The target was acylphosphatase from Planctomycetia.

Target sequence: MIRRDVIYRGRVQGVGFRWTTNHIAKNFDVNGTVENRTDGTVYLVVEGQLEEVDAFMLAIKGRMKNNIKDVSVTDSTSSGNFGDFRVNY

Starting nanobody (VHH), numbered sequentially along the chain: EVQLVESGGGLVQPGGSLRLSCAASGYIFSISSMGWYRQAPGKGREFVAAISRRGRTDYADSVKGRFTISRDNSKNTVYLQMNSLRAEDTAVYYCAAHEYGRVYTEYWGQGTQVTVSS

Here is the predicted structure of the unmutated complex.
């Protein structure tokens, strides 16, 4: 089980990013949260097996490719603190 | 170093079918996902379909039910079966591959033209 903290930069707020991410998460065995930050970025926390997390992030990338200008990824060991995937408003 | 070679593009009438192939070669042990993007004139490159090493598939909404992605791991090749083609499917189709654990490290093919025209 791994954890990724991901910061998306670009035209990522007000474009359905959080909705799209949450919709995608229903098809993958992943837990965590997605939220808008006041600096205009989208912050994703995702936990799961490496292959599931990779596939989940690739699905986001595929749908939001033209909106994402930059991505920062921090890898860590899963905390086990998430039981589902949800949007933080 | 990973190389991707696409084939199977061409001219087809609306309602027709094409099958694209993408063969991967080189240092392929790090590849976890392969897929297809397309780019129409004057537009950005858009996602079409992807398949993971385990066979999990993902499709853009615009192609669901018409396109099928598949993978032959023995040949390190992915296929895109495109049925019920429409004029809006006209684009250069690019094969892409992504590294295991590093989804933003990507390899691209040269592209193959698909033209749907009566």
């Amino acid at each position: 089980m791994i954890r990724r903290d991901v910061i998306y930069r670009g035209r990522v707020q007000g474009v359905g990013f959080r909705w799209t991410t949450n919709h995608i998460a229903k098809n993958f065995d992943v837990n965590g949260t997605v939220e808008n930050r006041t600096d205009g970025t989208v912050y994703l926390v995702v936990e799961g097996q490496l292959e599931e997390v990779d596939a989940f992030m690739l699905a986001i990338k595929g749908r939001m490719k033209n909106n994402i200008k930059d991505v920062s990824v921090t890898d860590s060991t899963s905390s086990g603190n998430f039981g589902d995937f949800r949007v933080n408003y | 170093e990973v190389q991707l070679v696409e084939s199977g593009g061409g001219l087809v009438q609306p309602g027709g079918s094409l099958r694209l192939s993408c063969a991967a070669s080189g240092y392929i042990f790090s590849i976890s996902s392969m897929g297809w993007y397309r780019q129409a004139p004057g537009k950005g490159r858009e996602f079409v379909a992807a398949i993971s090493r385990r066979g999990r598939t993902d499709y853009a909404d615009s192609v669901k039910g018409r396109f099928t992605i598949s993978r032959d791991n023995s040949k390190n090749t992915v296929y895109l079966q495109m049925n019920s083609l429409r004029a809006e499917d006209t684009a250069v189709y690019y094969c892409a591959a992504h590294e295991y654990g590093r989804v933003y490290t990507e390899y691209w093919g040269q592209g193959t033209q698909v033209t749907v025209s009566s």

All structures and changes in binding reported here were predicted by computation, and none was measured.

## Step 1: S52L, R56F, G101D

The starting design, which had no reliable placement on the target, served as the first parent sequence (the best design so far). It received S52L and R56F in CDR2 and G101D in CDR3. With these substitutions, predicted binding went down. The variant could not be placed reliably either, so no contacts explained the drop, and it was discarded.

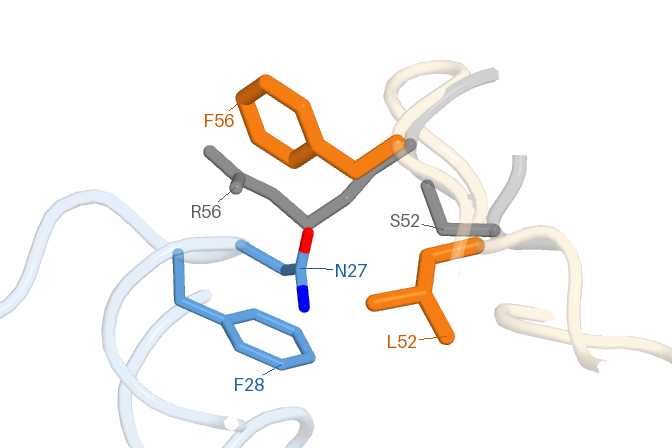
R56F and S52L near target Asn27 and Phe28, with the old binder laid onto the new pose, old side chains gray, new ones orange and target residues blue. Only one of the repeated predictions is pictured each time, with dashes for its possible hydrogen bonds; the discussion ignores those that don't recur across predictions.

## Step 2: R54H, R56M, Y104W

R54H and R56M in CDR2 and Y104W in CDR3 replaced residues whose contacts were likewise unknown. The variant showed reduced predicted binding. Its position on the target remained uncertain, leaving no structural explanation, and the starting design stayed the parent sequence.

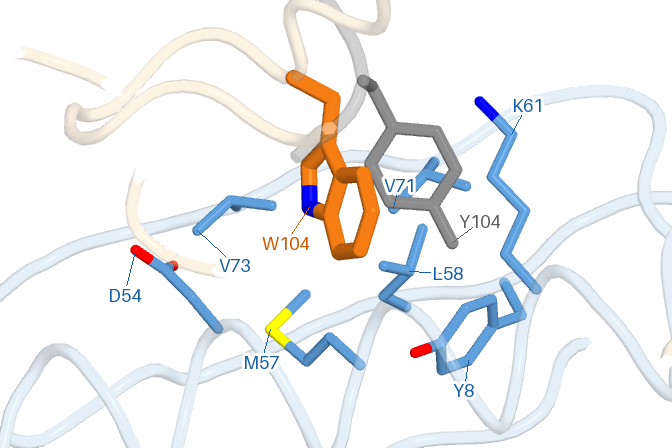
Y104W with nearby target residues, including Met57, Leu58, Val71 and Val73.

## Step 3: S33A, R56N, Y104L

S33A, R56N and Y104L changed one residue in each CDR of the still unplaced binder. Set against the parent sequence, the variant was predicted to bind far tighter, and all three substitutions were carried forward.

A credible complex now emerged. Binder Ala33 rested against target Ala55, binder Asn56 lay on target Phe28 and hydrogen-bonded to target Glu52, and binder Leu104 met target Val71. Smaller side chains may have let the loops settle onto this largely helical surface, but no single substitution could be credited.

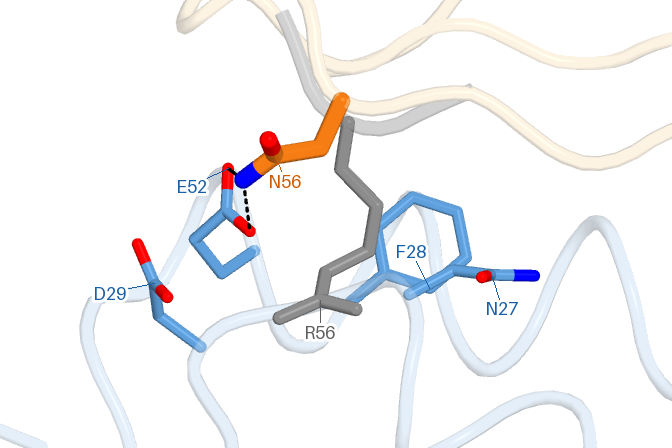
R56N near target Asn27, Phe28, Asp29 and Glu52, with the old binder laid onto the new pose.

## Step 4: N56G, D58T

In CDR2, N56G removed the side chain touching target Phe28 and Glu52. D58T replaced an aspartate that sat against target Ile24, Phe28 and Ala59, hydrogen-bonded to target Asn27 and formed a salt bridge with target Arg63. In the model, the pair rendered the binder much less sticky and was rejected. The complex became uncertain, suggesting that one or both polar side chains had anchored the loop.

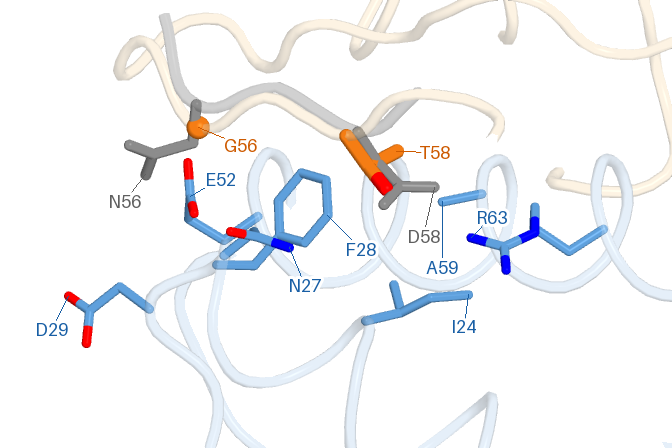
D58T and N56G with target residues including Asn27, Phe28, Glu52 and Arg63.

## Step 5: R54P, D58M

R54P replaced a CDR2 arginine that paired with target Asp29 and lay along target Glu51 and Glu52, while D58M removed the charge facing target Arg63. Built from the parent sequence, this variant was predicted to be by far the weaker binder and was dropped. No dependable pose remained. Neither salt bridge was chemically possible any longer, and proline may also have distorted the loop.

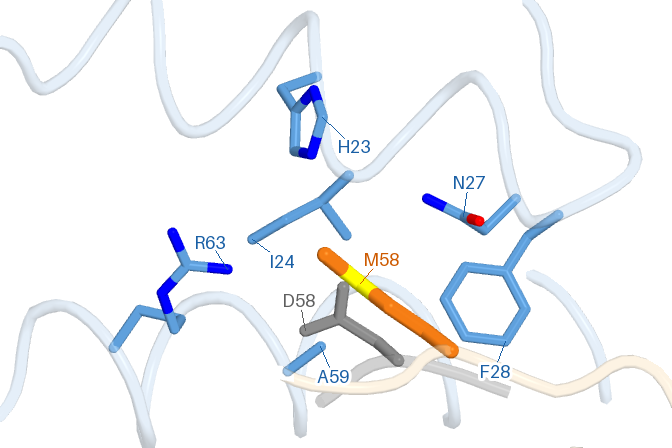
D58M among target His23, Ile24, Asn27, Phe28, Ala59 and Arg63.

## Step 6: S32Y

Ser32 in CDR1 touched target Glu51 and Asp54, hydrogen-bonding to the latter. When S32Y was made, predicted binding went down, so serine stayed.

The tyrosine found no lasting contact. Binder Tyr100 left target Leu50 and Glu51 for target Arg4, and target Asp54 lost its hydrogen bond to the backbone of binder Gly101, although it gained contact with binder Ala33. A small hydrogen-bond donor probably suited this acidic patch better than a bulky ring.

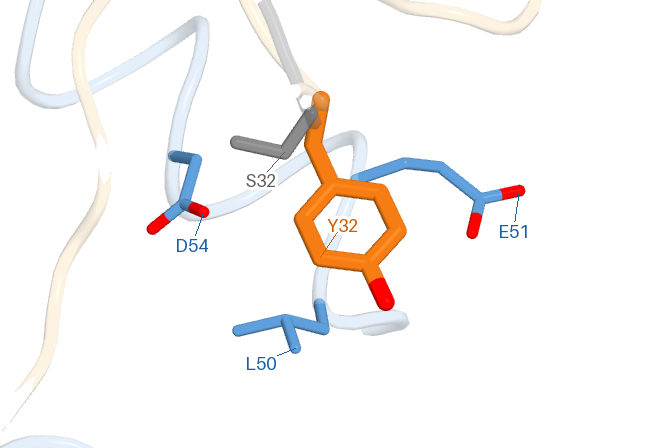
S32Y beside target Leu50, Glu51 and Asp54.

## Step 7: T57R

T57R replaced a CDR2 threonine that only grazed target Asn27 and Phe28. The variant showed essentially unchanged predicted binding and was not adopted. Arginine brushed the same residues just as lightly, so its added length and charge apparently found no partner.

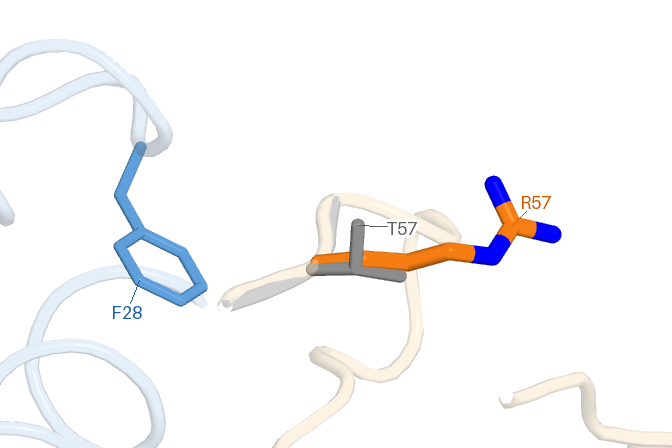
T57R near target Phe28.

## Step 8: S32D, D58G, Y100N

S32D altered the serine bonded to target Asp54, D58G removed the partner of target Asn27 and Arg63, and Y100N replaced a CDR3 ring lying on target Leu50 and Glu51. Compared with the parent sequence, the variant was predicted to bind far more weakly and was discarded.

It could no longer be placed reliably. A new negative charge beside acidic target residues, the missing salt bridge and the lost aromatic surface were all plausible causes.

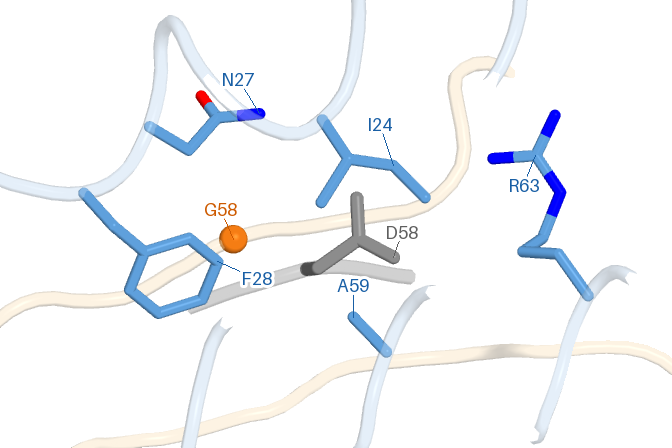
D58G with target Ile24, Asn27, Phe28, Ala59 and Arg63.

## Step 9: S32N, A50G

S32N enlarged the residue facing target Glu51 and Asp54, and A50G removed a CDR2 methyl group that touched target Leu58. Together they left the modelled binder much less sticky, and neither was kept. The pose became unreliable. Asparagine may have crowded the serine's site, or glycine may have cost nonpolar contact and backbone rigidity.

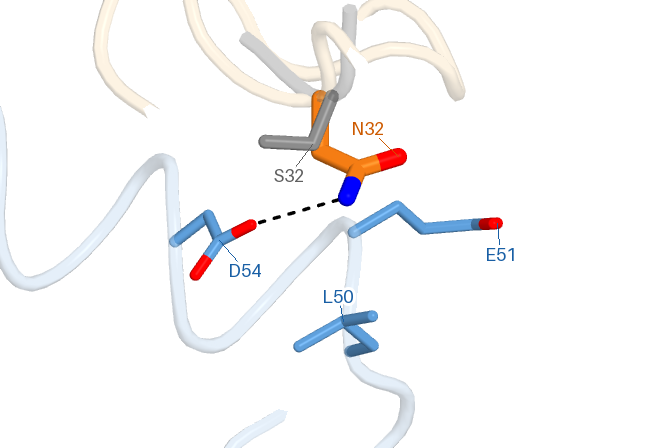
S32N beside target Leu50, Glu51 and Asp54.

## Step 10: E106I

Glu106 in CDR3 lay against target Lys61 and formed a salt bridge with it. The E106I variant, built from the parent sequence, was the weaker binder in the prediction and was set aside.

Isoleucine touched target Leu58 and Lys61. Target Asp54 again gained contact with binder Ala33 and lost its bond to the binder's Gly101 backbone. The added nonpolar contact probably did not repay the lost charge pair.

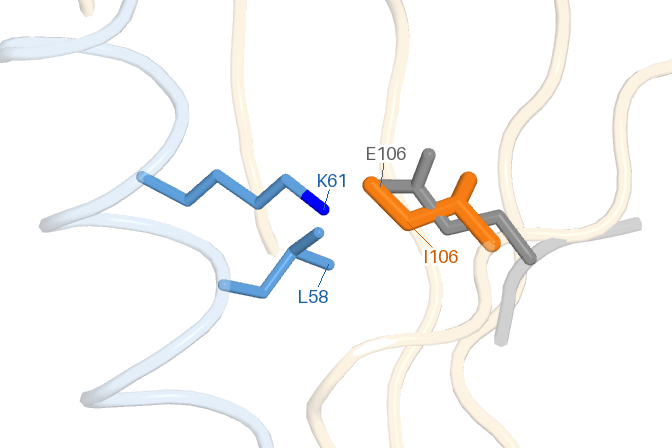
E106I next to target Leu58 and Lys61.

## Step 11: A33S, Y59N

A33S restored the original serine opposite target Ala55, and Y59N replaced a CDR2 tyrosine whose backbone hydrogen-bonded to target Arg63. With both made, predicted binding fell sharply, and the parent sequence stood.

Both contacts survived, so they did not explain the fall. Burying a hydroxyl against alanine may have been costly, or the tyrosine ring may have supported the binder's own structure.

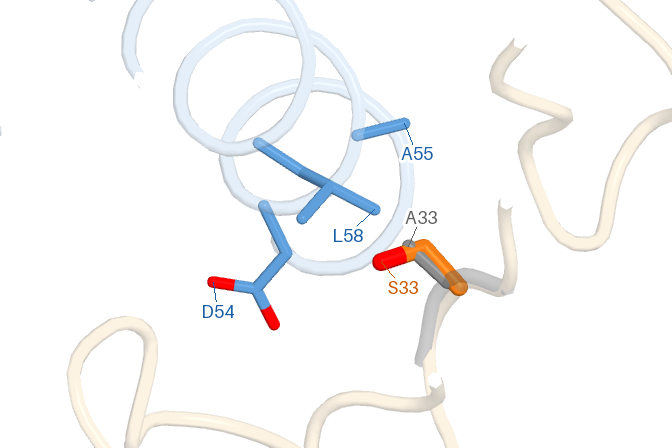
A33S near target Asp54, Ala55 and Leu58.

## Step 12: T57A

T57A shortened the CDR2 threonine that skimmed target Asn27 and Phe28. The variant showed greatly improved predicted binding and became the parent sequence.

Alanine hardly touched those residues either, but neighbouring binder Asn56 now also packed against target Glu52. The benefit may have come indirectly, through the seating of the loop. Simple relief of crowding seemed unlikely, since the larger arginine had been tolerated here.

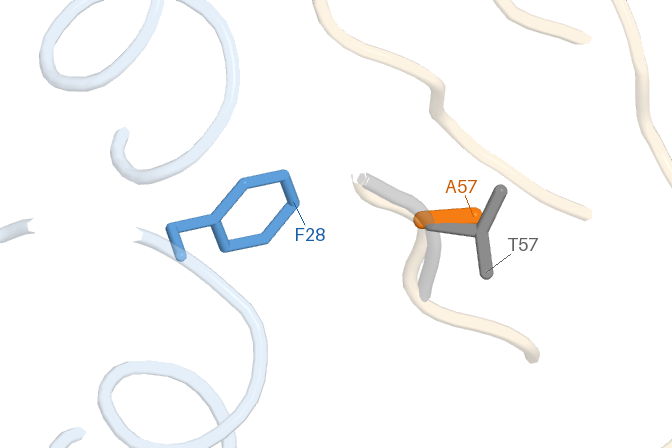
T57A near target Phe28.

## Step 13: V103P

V103P replaced a CDR3 valine resting on target Met57. Variant and parent sequence were predicted to bind about the same, and the substitution was not taken up.

Proline reached target Arg4 and Val73 as well as Met57, while binder Leu104 gained packing with target Val73 and binder Glu106 with target Lys61. However, binder Ala50 parted from target Leu58, and the binder's Gly101 backbone from target Asp54. Gains and losses may have cancelled.

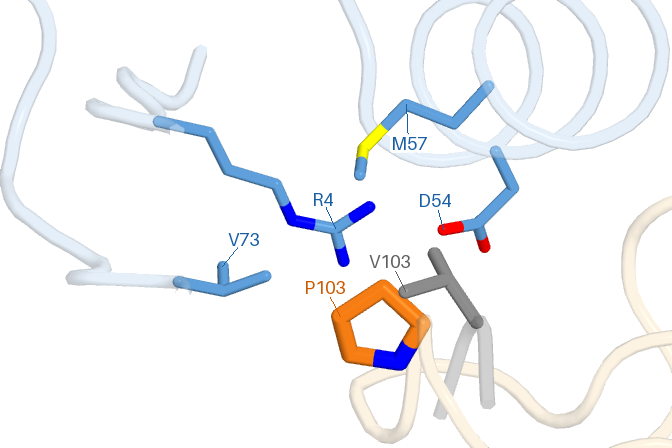
V103P with target Arg4, Asp54, Met57 and Val73.

## Step 14: M34S, V103P, E106I

M34S replaced a CDR1 methionine in marginal contact with target Leu58, V103P the valine on target Met57, and E106I the glutamate paired with target Lys61. In the model, the combination rendered the binder less sticky and was rejected.

Binder Ser34 stayed marginal, the proline met target Arg4, and the isoleucine lay against target Leu58 and Lys61. Several other contacts shifted, but the missing salt bridge was a likely cause, given the result for E106I alone.

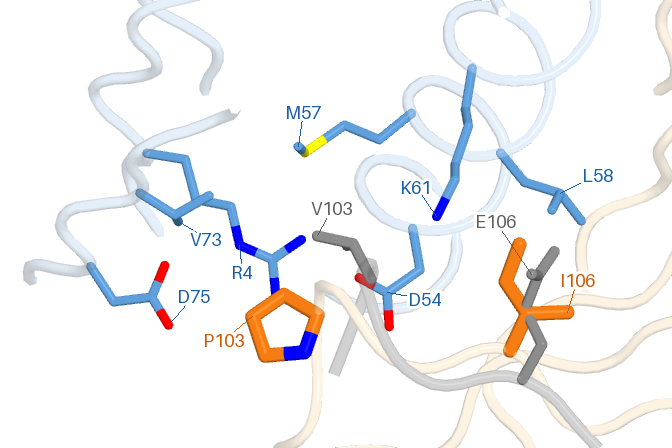
V103P and E106I with target residues including Arg4, Met57, Leu58 and Lys61.

## Step 15: I28T, H98L, E99L

I28T changed a CDR1 residue with no persistent target contact. In CDR3, H98L replaced a histidine on target Leu58, and E99L a glutamate just within reach of target Asp54. Derived from the parent sequence, this variant was predicted to be the stronger binder and took its place.

Binder Leu98 packed against target Asp54 and Leu58, while binder Thr28 stayed clear and Leu99 stayed peripheral. Among other shifts, binder Val103 gained target Arg4 and Val73, and the Gly101 backbone bond to target Asp54 disappeared. Better nonpolar packing or less repulsion between acids may have helped, though neither effect was isolated.

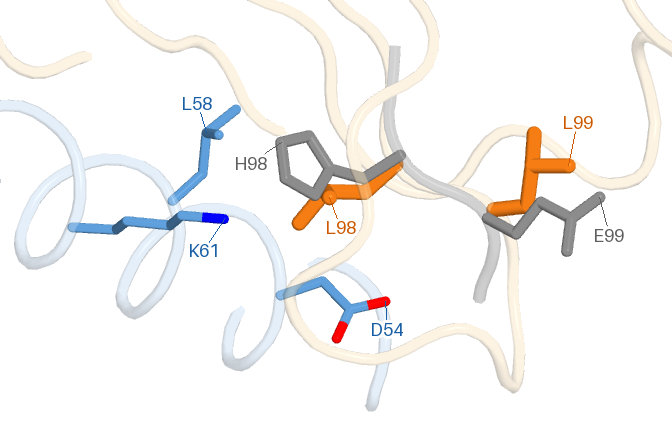
H98L and E99L near target Asp54, Leu58 and Lys61.

## Step 16: N56Q, A57S, L98A

N56Q lengthened an asparagine that lay on target Phe28 and Glu52 and hydrogen-bonded to target Asp29 and Glu52. A57S altered its lightly touching neighbour, and L98A trimmed the leucine on target Asp54 and Leu58. When all three were made, predicted binding dropped steeply, and none was retained.

Binder Gln56 kept the packing without the hydrogen bonds, Ser57 remained peripheral, and Ala98 lost steady contact. Binder Ala50 also left target Leu58. The lost polar bonds and thinner nonpolar packing could each have contributed.

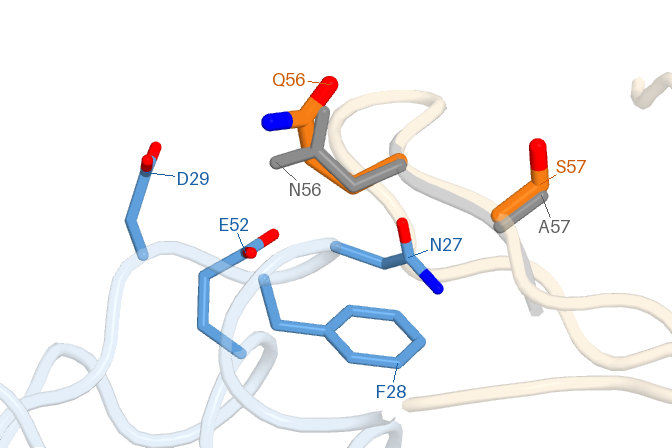
N56Q and A57S beside target Asn27, Phe28, Asp29 and Glu52.

## Step 17: D58Y, Y59D, E106Q

D58Y and E106Q replaced the acids paired with target Arg63 and Lys61, respectively, and Y59D changed the residue whose backbone bonded to target Arg63. The variant showed reduced predicted binding and was dropped.

Binder Tyr58 covered the aspartate's old patch and hydrogen-bonded to target Arg63, binder Gln106 hydrogen-bonded to target Lys61, and binder Asp59 made no stable contact. Neutral hydrogen bonds may have been poor replacements for salt bridges, although the loss at position 59 could also have mattered.

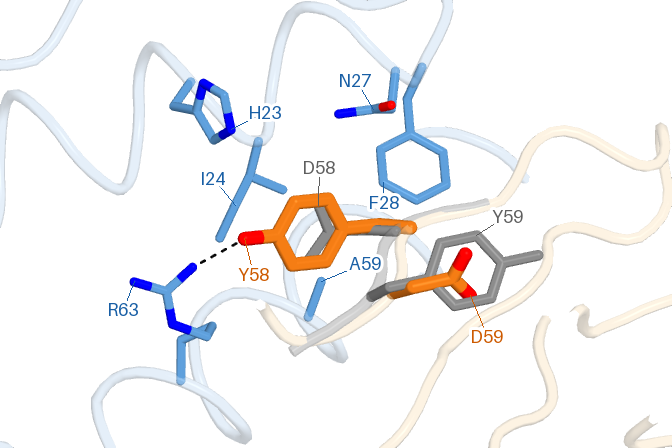
D58Y and Y59D with target residues including Ile24, Asn27, Phe28 and Arg63.

## Step 18: M34S, V103P

M34S replaced the methionine grazing target Leu58, and V103P the valine now touching target Arg4 and Val73. Relative to the parent sequence, the variant was predicted to bind tighter, and both substitutions were kept.

Binder Ser34 remained marginal and Pro103 had no steady contact. Binder Arg54 and Tyr100 regained target Glu51, the tyrosine adding a hydrogen bond, while some contacts with target Asp29, Met57 and Leu58 were lost. The benefit was probably indirect, perhaps through loop shape. Step 14 had differed in both its parent sequence and its inclusion of E106I, so either could account for the contrast.

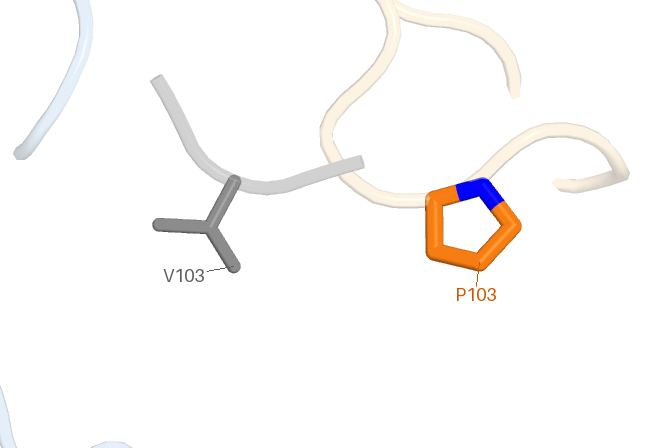
V103P, with the old binder laid onto the new pose and no target residue close enough to be drawn.

## The resulting design

The best design came from step 18 and carried I28T, S33A, M34S, R56N, T57A, H98L, E99L, V103P and Y104L. It had a confidently modelled interface and was predicted to bind far better than the start.

Final sequence: EVQLVESGGGLVQPGGSLRLSCAASGYTFSISASGWYRQAPGKGREFVAAISRRGNADYADSVKGRFTISRDNSKNTVYLQMNSLRAEDTAVYYCAALLYGRPLTEYWGQGTQVTVSS

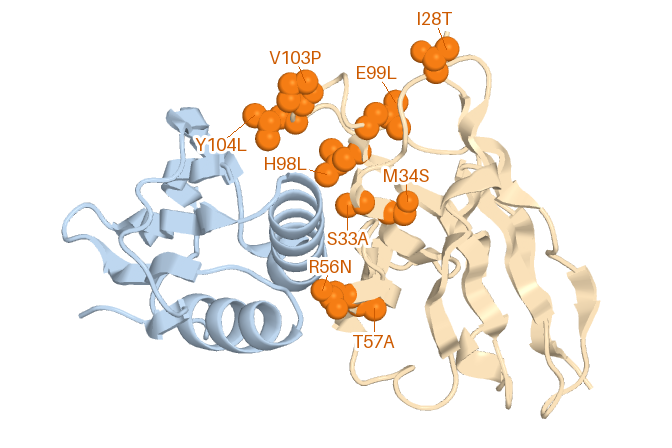
The whole final complex, with the target pale blue, the binder pale orange and side chains that differ from the start as orange spheres.

## What the predictions favored

The predictions favored complementary charges, with binder Asp58 facing target Arg63, binder Glu106 facing target Lys61, and binder Arg54 facing target Asp29. Of these, only Glu106 was changed alone. The target's acidic stretch suited hydrogen-bond donors: binder Ser32 for target Asp54, binder Ser52 and Asn56 for target Glu52, and binder Tyr100 for target Glu51.

Nonpolar side chains supplied much of the rest. Binder Ala33 and Ala50 met target Ala55 and Ala59, binder Leu98 covered target Leu58, and binder Leu104 lay on target Arg4 and Val73. Framework Tyr37 and Phe47, never varied, sat over target Gly62. At the rim, alanine was favored at binder position 57 despite scarcely touching the target.

The predictions argued against a bulky ring at binder position 32 and against trading the Glu106 salt bridge for nonpolar contact. Less directly, from combined substitutions, they argued against replacing binder Asn56, Asp58 or Tyr59, or shrinking Ala50 or Leu98.